A binder to this site on the sulfurtransferase TusE has to cover a largely helical surface on which nonpolar and aromatic side chains lie among polar and charged ones. The chemical problem is to shield the former from water without depriving the latter of partners. Here a nanobody (VHH) was mutated in successive variants, each compared with its parent, the best design up to that point. All structures and effects described are computational predictions, and none was checked by experiment.

Target sequence: MEFNGTEISTDAQGYLTHLQDWSEALAGEIARREGITLSEAHWQVIHFVRAFYLQYNTSPAVRMLVKAMAQAYGEEKGNSRYLFRLFPEGPAKQATKIAGLPKPVKCL

Starting nanobody: QLQLVESGGGLVQAGGSLRLSCTASGSAYLQGWFRQGPGKEREFVAVISLRNGNTYYVDSVKGRFTISRDNAKNTLYLQMNSLKSEDTAVYYCAALGKYYTPEMYWGKGTRVTVSS

In silico complex, binder last:
């Protein structure tokens, strides 16, 4: 994909192939291509996904996102309905892509 | 249960520095800092993996803030340099516990005020 005059390497589904290319500015462009304008609420999720990946080398499932959001921001933001409103095509999938992280793969 | 106690907040002039500390009463896999500015929601600042020491920062603090940990003291630090008025907030220590679960633990927060 092209961003600010630079070619950014992605796979066929739009996931970054070089994780070091990621920036918050690039996350905004990935989100725009997903039909999403990033709000503060979106960033709360994206930062958690990146932090989780740092520790576990995998992206959190929706259940983990729900629990983390509830613990950090209360049940108003810690539920599936809220997360699907932010990421209509799937909170775990879209948040992972916008966070510039690899598409989840099976171990072994 | 994991308990977190922050300290080191205060009043500082723009361009100045502060070092925040967070002492934990148990083991954690991931520790980090969040902040809440006046009239704003709590936002992520930085995190460190306690397994391998890797770090992640929000872009607005990269190059100015350094997260680190002293494992012997079970203490998390945030060195804040080149402080700006937009860094004014209550800073919270946060952690994921010892087990593979999404449970998060929070401190009570420490106030940082950056004057111009």

Residues are numbered sequentially along each chain, not by an antibody scheme. In the starting model, the nanobody lay across the helix bearing target His47, Arg50, Ala51, Leu54 and Gln55, and reached a second helical stretch from target Met64 to Tyr73.

The first variant combined binder Val47 to Ile with Arg51 to Lys. Val47 rested on target Ala51, while Arg51 only grazed target Gln55. Predicted affinity decreased. Both replacements kept those contacts, but binder Leu30 lost its packing against target Ala51. The extra carbon of isoleucine may have disturbed a close fit, although this variant did not separate the two mutations.

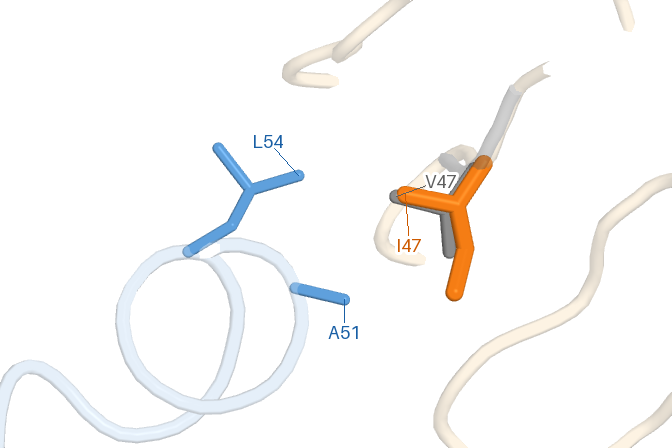
Binder Val47 to Ile beside target Ala51 and Leu54, with the old side chain in gray, the new one in orange and target residues in blue. Dashes in these pictures mark polar contacts in a single prediction; the discussion ignores those that don't recur across predictions.

Binder Asn54, which lay against target Leu54, was changed to Trp. The variant was expected to be a much weaker binder, and it could not be placed reliably on the target. The indole ring was probably too bulky for the space beside the leucine.

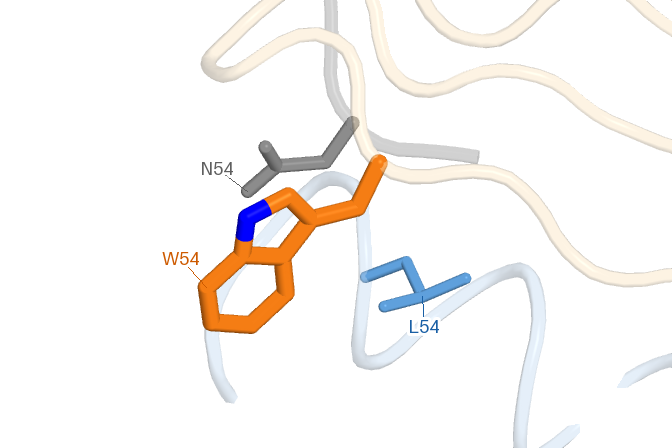
Binder Asn54 to Trp beside target Leu54.

Binder Ser49 to Asn was paired with Tyr56 to Phe. The serine touched target Leu54 and hydrogen-bonded to Gln55; the tyrosine lay against target His47 and Arg50 and hydrogen-bonded to the histidine. Predicted affinity was lower. Asn49 kept the serine's contacts and added a bond to the backbone of target Leu54. Phe56 kept the ring packing and reached target Trp22, but had no hydroxyl to offer His47. That lost bond, or crowding by the asparagine, may have outweighed the gains.

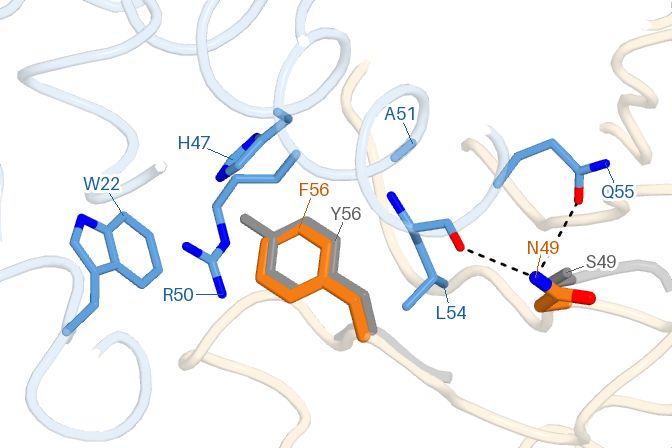
Binder Tyr56 to Phe and Ser49 to Asn, with target Trp22, His47, Arg50, Leu54 and Gln55.

Binder Leu50 to Gln altered a residue in only marginal contact with target Gln55. Predicted affinity decreased sharply, and no dependable complex emerged. So slight a contact does not explain the loss; the leucine may instead have supported the nanobody's own loop.

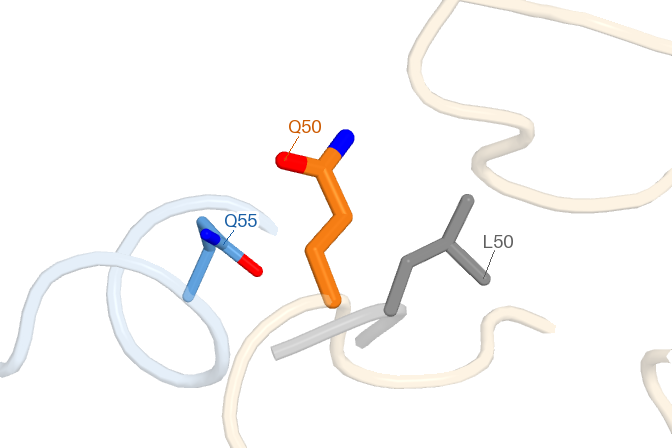
Binder Leu50 to Gln near target Gln55, overlaid on the parent's pose.

Another variant changed binder Asn54, the neighbor of target Leu54, to Pro. Its predicted affinity was much lower. Proline still touched the leucine, but the nanobody shifted on the target, perhaps because the ring restricts the backbone and removes an amide hydrogen.

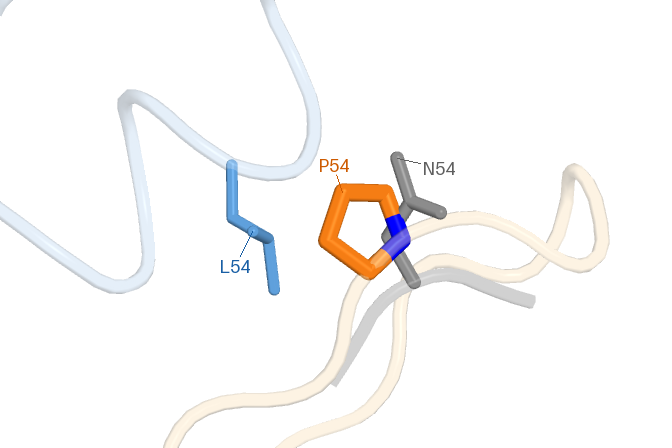
Binder Asn54 to Pro beside target Leu54.

Binder Leu30 to Gln and Ser49 to Trp were made together. Leu30 covered target Ala51 and Gln55, and Ser49 contacted target Leu54 and Gln55. A much weaker binder was predicted, with no well-defined orientation. A large ring in place of the small hydrogen-bonding serine was a plausible cause, possibly compounded by added polarity at position 30.

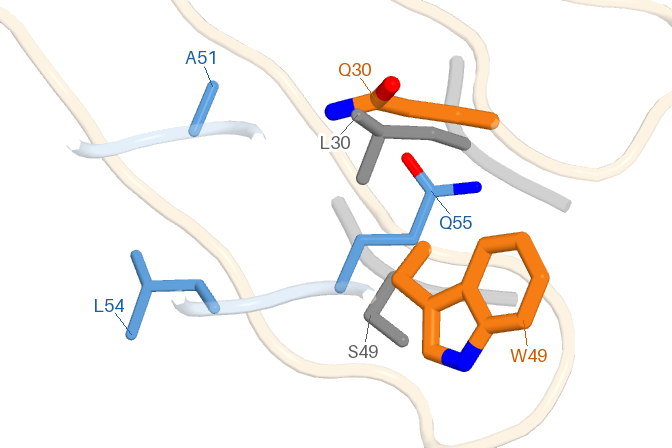
Binder Ser49 to Trp and Leu30 to Gln, with target Ala51, Leu54 and Gln55.

Binder Leu30 to Arg and Tyr56 to Arg replaced, respectively, the side chain over target Ala51 and Gln55 and the ring against target His47 and Arg50. Predicted affinity fell steeply, and the binding geometry became uncertain. Both mutations put charge at packing positions, and Arg56 may also have been repelled by target Arg50.

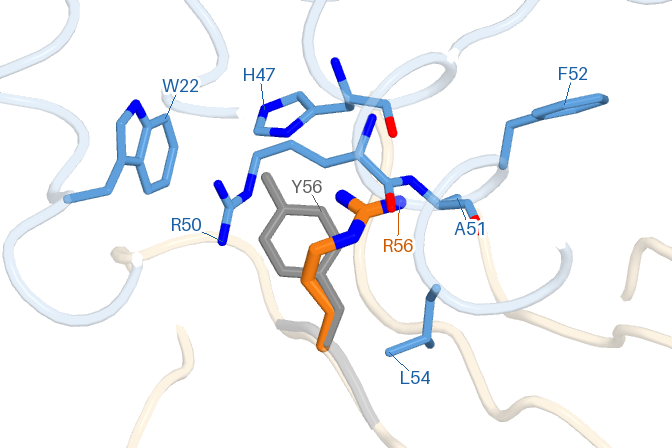
Binder Tyr56 to Arg near target Trp22, His47 and Arg50, overlaid on the parent's pose.

Binder Val47 to Ile, at the contact with target Ala51, was then made alone. This variant was expected to bind much more weakly. Ile47 still met the alanine, and binder Met104 gained a contact with target Phe48, so the contacts do not account for the decrease. Isoleucine was evidently unfavorable by itself, possibly for steric reasons, and the penalty had been milder alongside Arg51 to Lys.

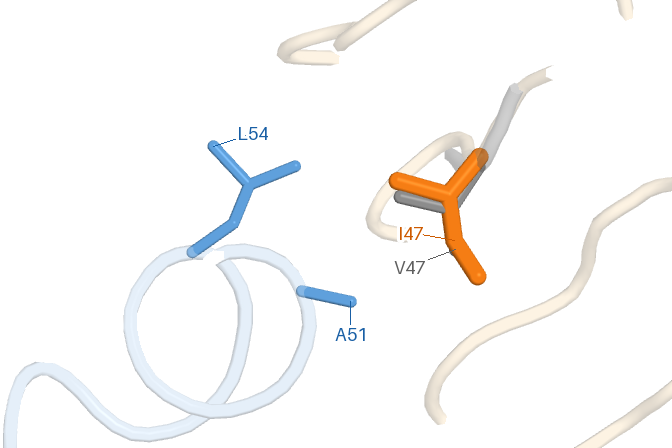
Binder Val47 to Ile with target Ala51 and Leu54.

In the nanobody's third binding loop, Pro102 to Leu, Glu103 to Arg and Met104 to Pro were combined. Pro102 sat on target Met64, Glu103 brushed target Lys67 and Gln71, and Met104 lay against target Ala68 and Gln71, bonding to the latter through its backbone. Predicted affinity decreased. Leu102 and Arg103 made only glancing contacts, while Pro104 met target Ala72, which binder Trp106 no longer covered. Binder Arg42 lost its backbone bond to target Tyr73, although binder Tyr56 reached target Trp22. Proline cannot donate a backbone hydrogen bond or match methionine's reach, making it a plausible but unproven cause.

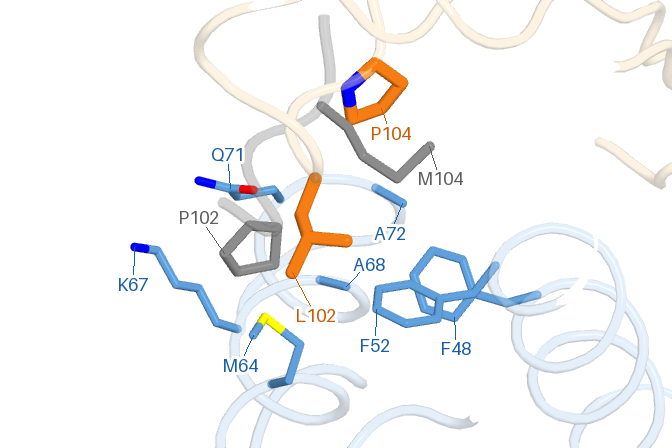
Binder Pro102 to Leu and Met104 to Pro, with target Phe48, Met64, Ala68, Gln71 and Ala72.

Binder Asn54 to Trp was next combined with Tyr56 to Asp, altering the contact with target Leu54 and those with target His47 and Arg50. Predicted affinity was far lower, and no reliable placement was found. The tryptophan had already produced a large loss alone, so the cost of exchanging the aromatic ring for a short carboxylate could not be judged.

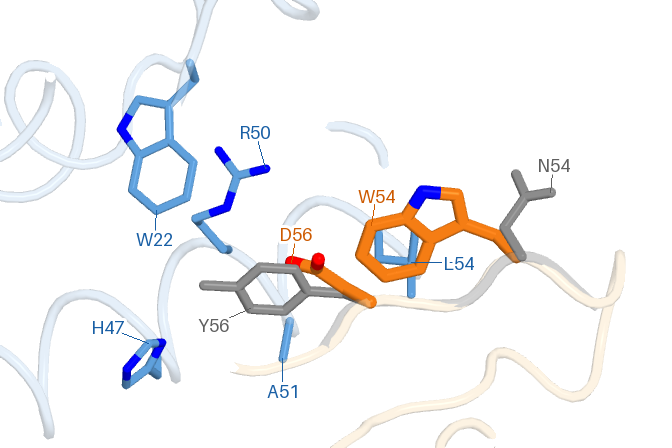
Binder Asn54 to Trp and Tyr56 to Asp near target His47, Arg50 and Leu54, overlaid on the parent's pose.

The single mutation of binder Tyr56 to Arg replaced the ring that bonded to target His47 and lay beside Arg50. The result was expected to be a much weaker binder, and its position on the target was unresolved. A flexible cation probably could not reproduce the ring's packing, particularly next to another arginine.

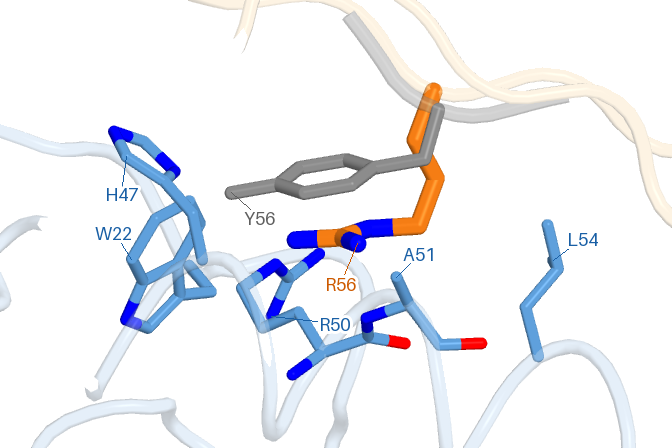
Binder Tyr56 to Arg with target Trp22, His47 and Arg50, overlaid on the parent's pose.

Binder Ser49 to Gly removed the side chain that touched target Leu54 and hydrogen-bonded to Gln55. Predicted affinity decreased greatly, leaving no trustworthy model of the complex. Small size alone was therefore insufficient here; loss of the hydroxyl and greater backbone freedom may both have contributed.

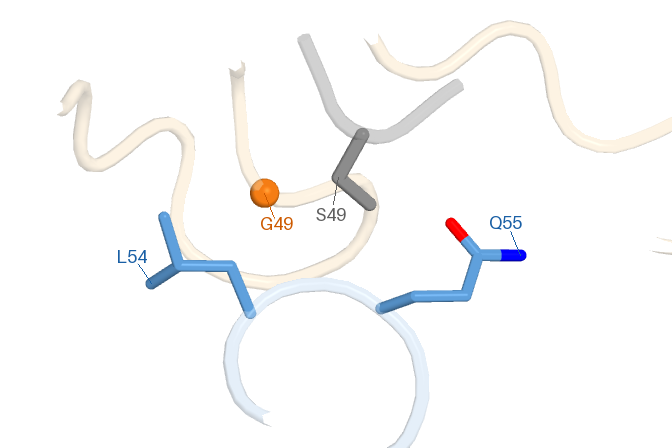
Binder Ser49 to Gly beside target Leu54 and Gln55.

Binder Tyr56 to Val and Pro102 to Ser changed contacts on both helices, the first with target His47 and Arg50 and the second with target Met64. Predicted affinity was much lower, and the nanobody had no settled placement. Valine lacks tyrosine's reach and hydroxyl, and serine offers less nonpolar surface than proline, so either could have been responsible.

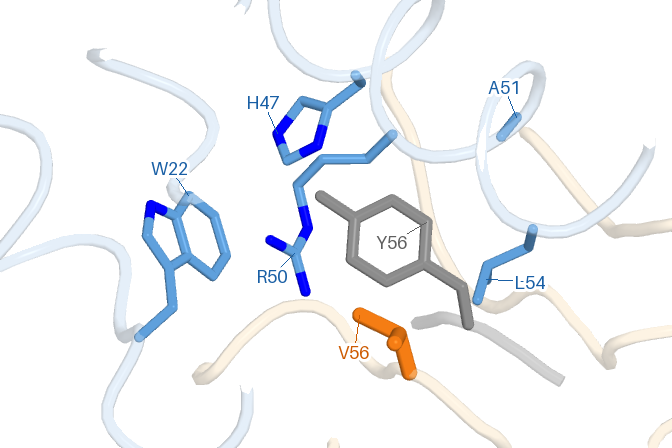
Binder Tyr56 to Val with target Trp22, His47 and Arg50.

Binder Asn54 to Leu was paired with Tyr100 to Glu. The asparagine lay against target Leu54, and the tyrosine only skimmed target Met64. Predicted affinity increased, and this variant became the parent. The new leucine packed against target Leu54, whereas Glu100 had no persistent target contact. Binder Arg51 and Asn52 gained hydrogen bonds to the backbone of target Leu54, and Arg51 also bonded to target Asn57. Leucine probably supplied a nonpolar partner without tryptophan's bulk or proline's constraint, although a contribution from Glu100 could not be excluded.

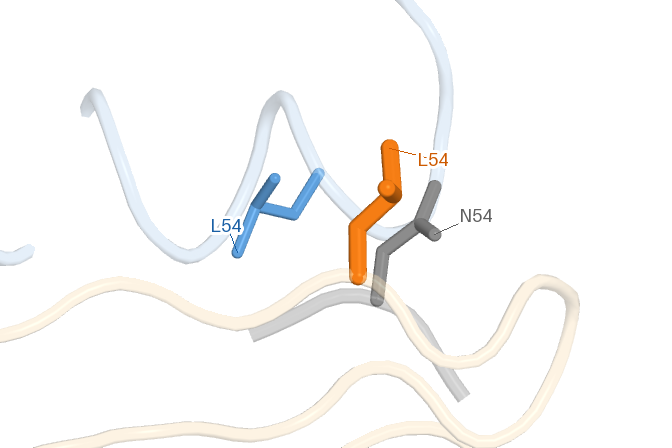
Binder Asn54 to Leu beside target Leu54.

On this parent, binder Leu30, which covered target Ala51 and Gln55, was changed to Gln. The variant was expected to be a weaker binder. Glutamine kept both contacts and bonded to the backbone of target Ala51, while binder Arg51 lost its bond to target Asn57. The new hydrogen bond may not have repaid the cost of removing an amide from water.

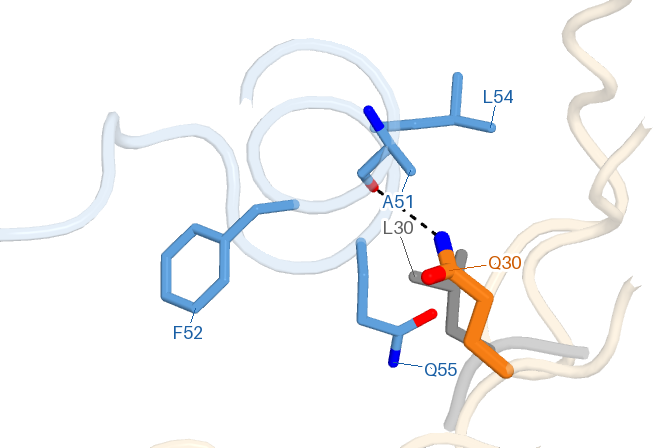
Binder Leu30 to Gln with target Ala51, Phe52, Leu54 and Gln55.

Binder Tyr29 to Asp replaced a ring that rested on target Gln55. Predicted affinity was higher, and the mutation was carried forward. Asp29 retained that contact and both touched and hydrogen-bonded to target Tyr56. Binder Ser49 gained packing against target Gln55, while binder Arg51 gave up its bonds to target Leu54 and Asn57. A carboxylate is a good acceptor for a tyrosine hydroxyl, which may explain the net gain.

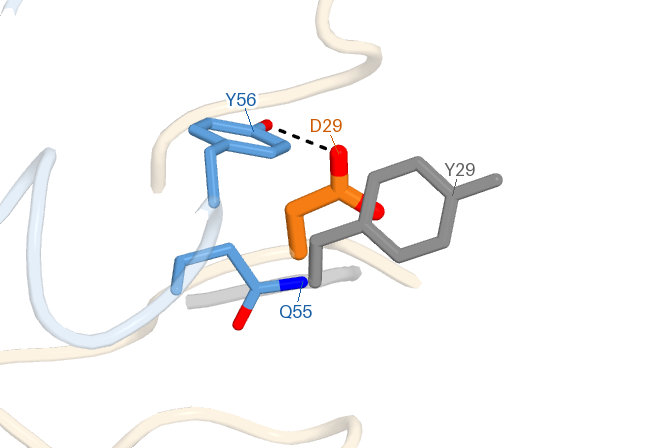
Binder Tyr29 to Asp beside target Gln55 and Tyr56.

Binder Ser49 to Asn was then combined with Tyr56 to Val. In the parent, the serine engaged target Leu54 and Gln55, and the tyrosine engaged target His47 and Arg50. Predicted affinity dropped sharply, with no reliable bound arrangement. The same asparagine had cost less when paired with Phe56, suggesting that the aromatic ring mattered, though the parents differed.

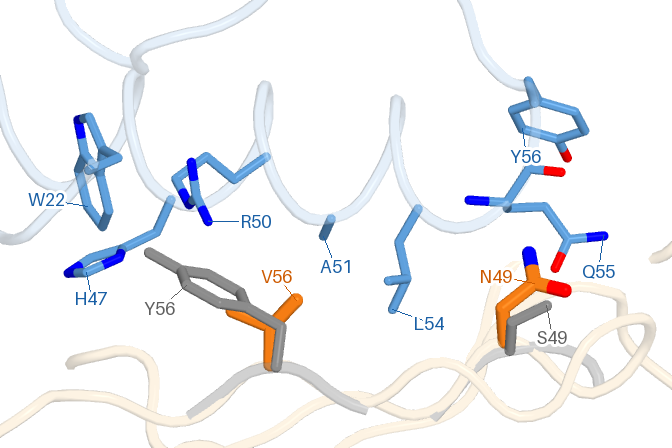
Binder Tyr56 to Val and Ser49 to Asn near target His47, Arg50, Leu54 and Gln55, overlaid on the parent's pose.

Binder Ser49 to Phe, Gly97 to Arg and Thr101 to Ile were introduced together. Ser49 contacted target Leu54 and Gln55, the Gly97 backbone bonded to target Tyr56, and Thr101 lightly touched target Lys67. This was expected to be a far weaker binder, and its contacts could not be assigned with confidence. Phenylalanine may have overfilled the serine's position, or arginine may have distorted a loop shape that needed glycine.

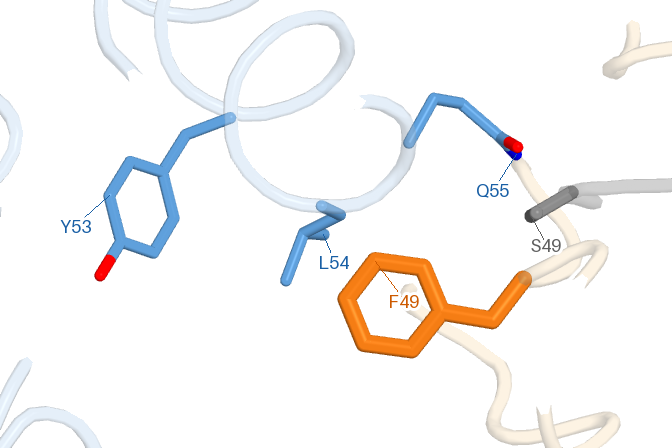
Binder Ser49 to Phe with target Tyr53, Leu54 and Gln55.

Another variant combined binder Arg51 to Ser, Lys98 to Ser and Pro102 to Leu. Arg51 bonded to the backbone of target Gln55, Lys98 grazed target Tyr56, and Pro102 lay on target Met64 and Lys67. Predicted affinity increased, and all three mutations were kept. Ser51 hydrogen-bonded to target Gln55, Ser98 remained peripheral, and Leu102 kept the proline's packing while adding a backbone bond to target Gln71.

Nearby, binder Leu96 gained packing with target Tyr56, binder Met104 met target Phe48, and the binder Thr101 backbone bonded to target Lys67, although binder Glu103 lost a bond to target Gln71. Replacing proline may have let the loop settle against the helix, and removing two positive charges may also have helped. No mutation could be credited alone, especially as Leu102 had earlier appeared in a variant with lower predicted affinity.

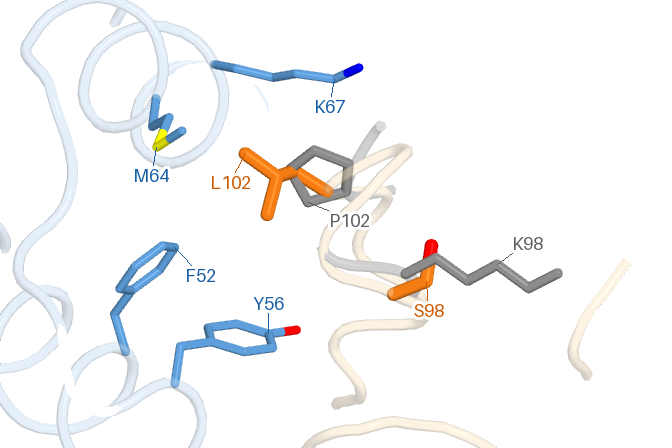
Binder Pro102 to Leu and Lys98 to Ser, with target Phe52, Tyr56, Met64 and Lys67.

This variant was the best overall, carrying Tyr29 to Asp, Arg51 to Ser, Asn54 to Leu, Lys98 to Ser, Tyr100 to Glu and Pro102 to Leu. Its interface was modelled with confidence, and it was expected to be a much stronger binder than the starting nanobody.

Final nanobody: QLQLVESGGGLVQAGGSLRLSCTASGSADLQGWFRQGPGKEREFVAVISLSNGLTYYVDSVKGRFTISRDNAKNTLYLQMNSLKSEDTAVYYCAALGSYETLEMYWGKGTRVTVSS

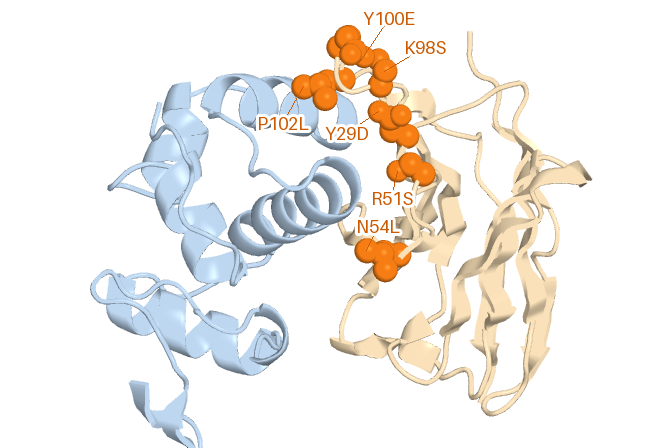
The final complex, with the target in pale blue, the binder in pale orange and side chains that differ from the start as orange spheres.

Overall, the predictions favored a close fit along the target helix from His47 to Tyr56. Binder position 56 was best served by tyrosine, with a ring against target His47 and Arg50 and a hydroxyl for the histidine. Binder Val47 and Leu30 suited target Ala51, and a leucine at binder position 54 suited target Leu54. Short polar side chains were favored around target Gln55 and Tyr56: serine at binder position 49, aspartate at 29 and, with less certainty, serine at 51. Against the second helix, the preferred design combined nonpolar packing by binder Tyr99, Leu102, Met104 and Trp106 with backbone hydrogen bonds to target Lys67 and Gln71. Salt bridges joined binder Glu41 to target Lys77 and binder Glu103 to target Lys67.

The predictions argued against isoleucine at binder position 47, glutamine at 30 or 50, and tryptophan or proline at 54. Every variant that replaced binder Ser49 or Tyr56 also had lower predicted affinity, although most carried other mutations. Added hydrogen bonds did not guarantee a gain, and appeared useful only where the side chain's size and polarity also matched its surroundings.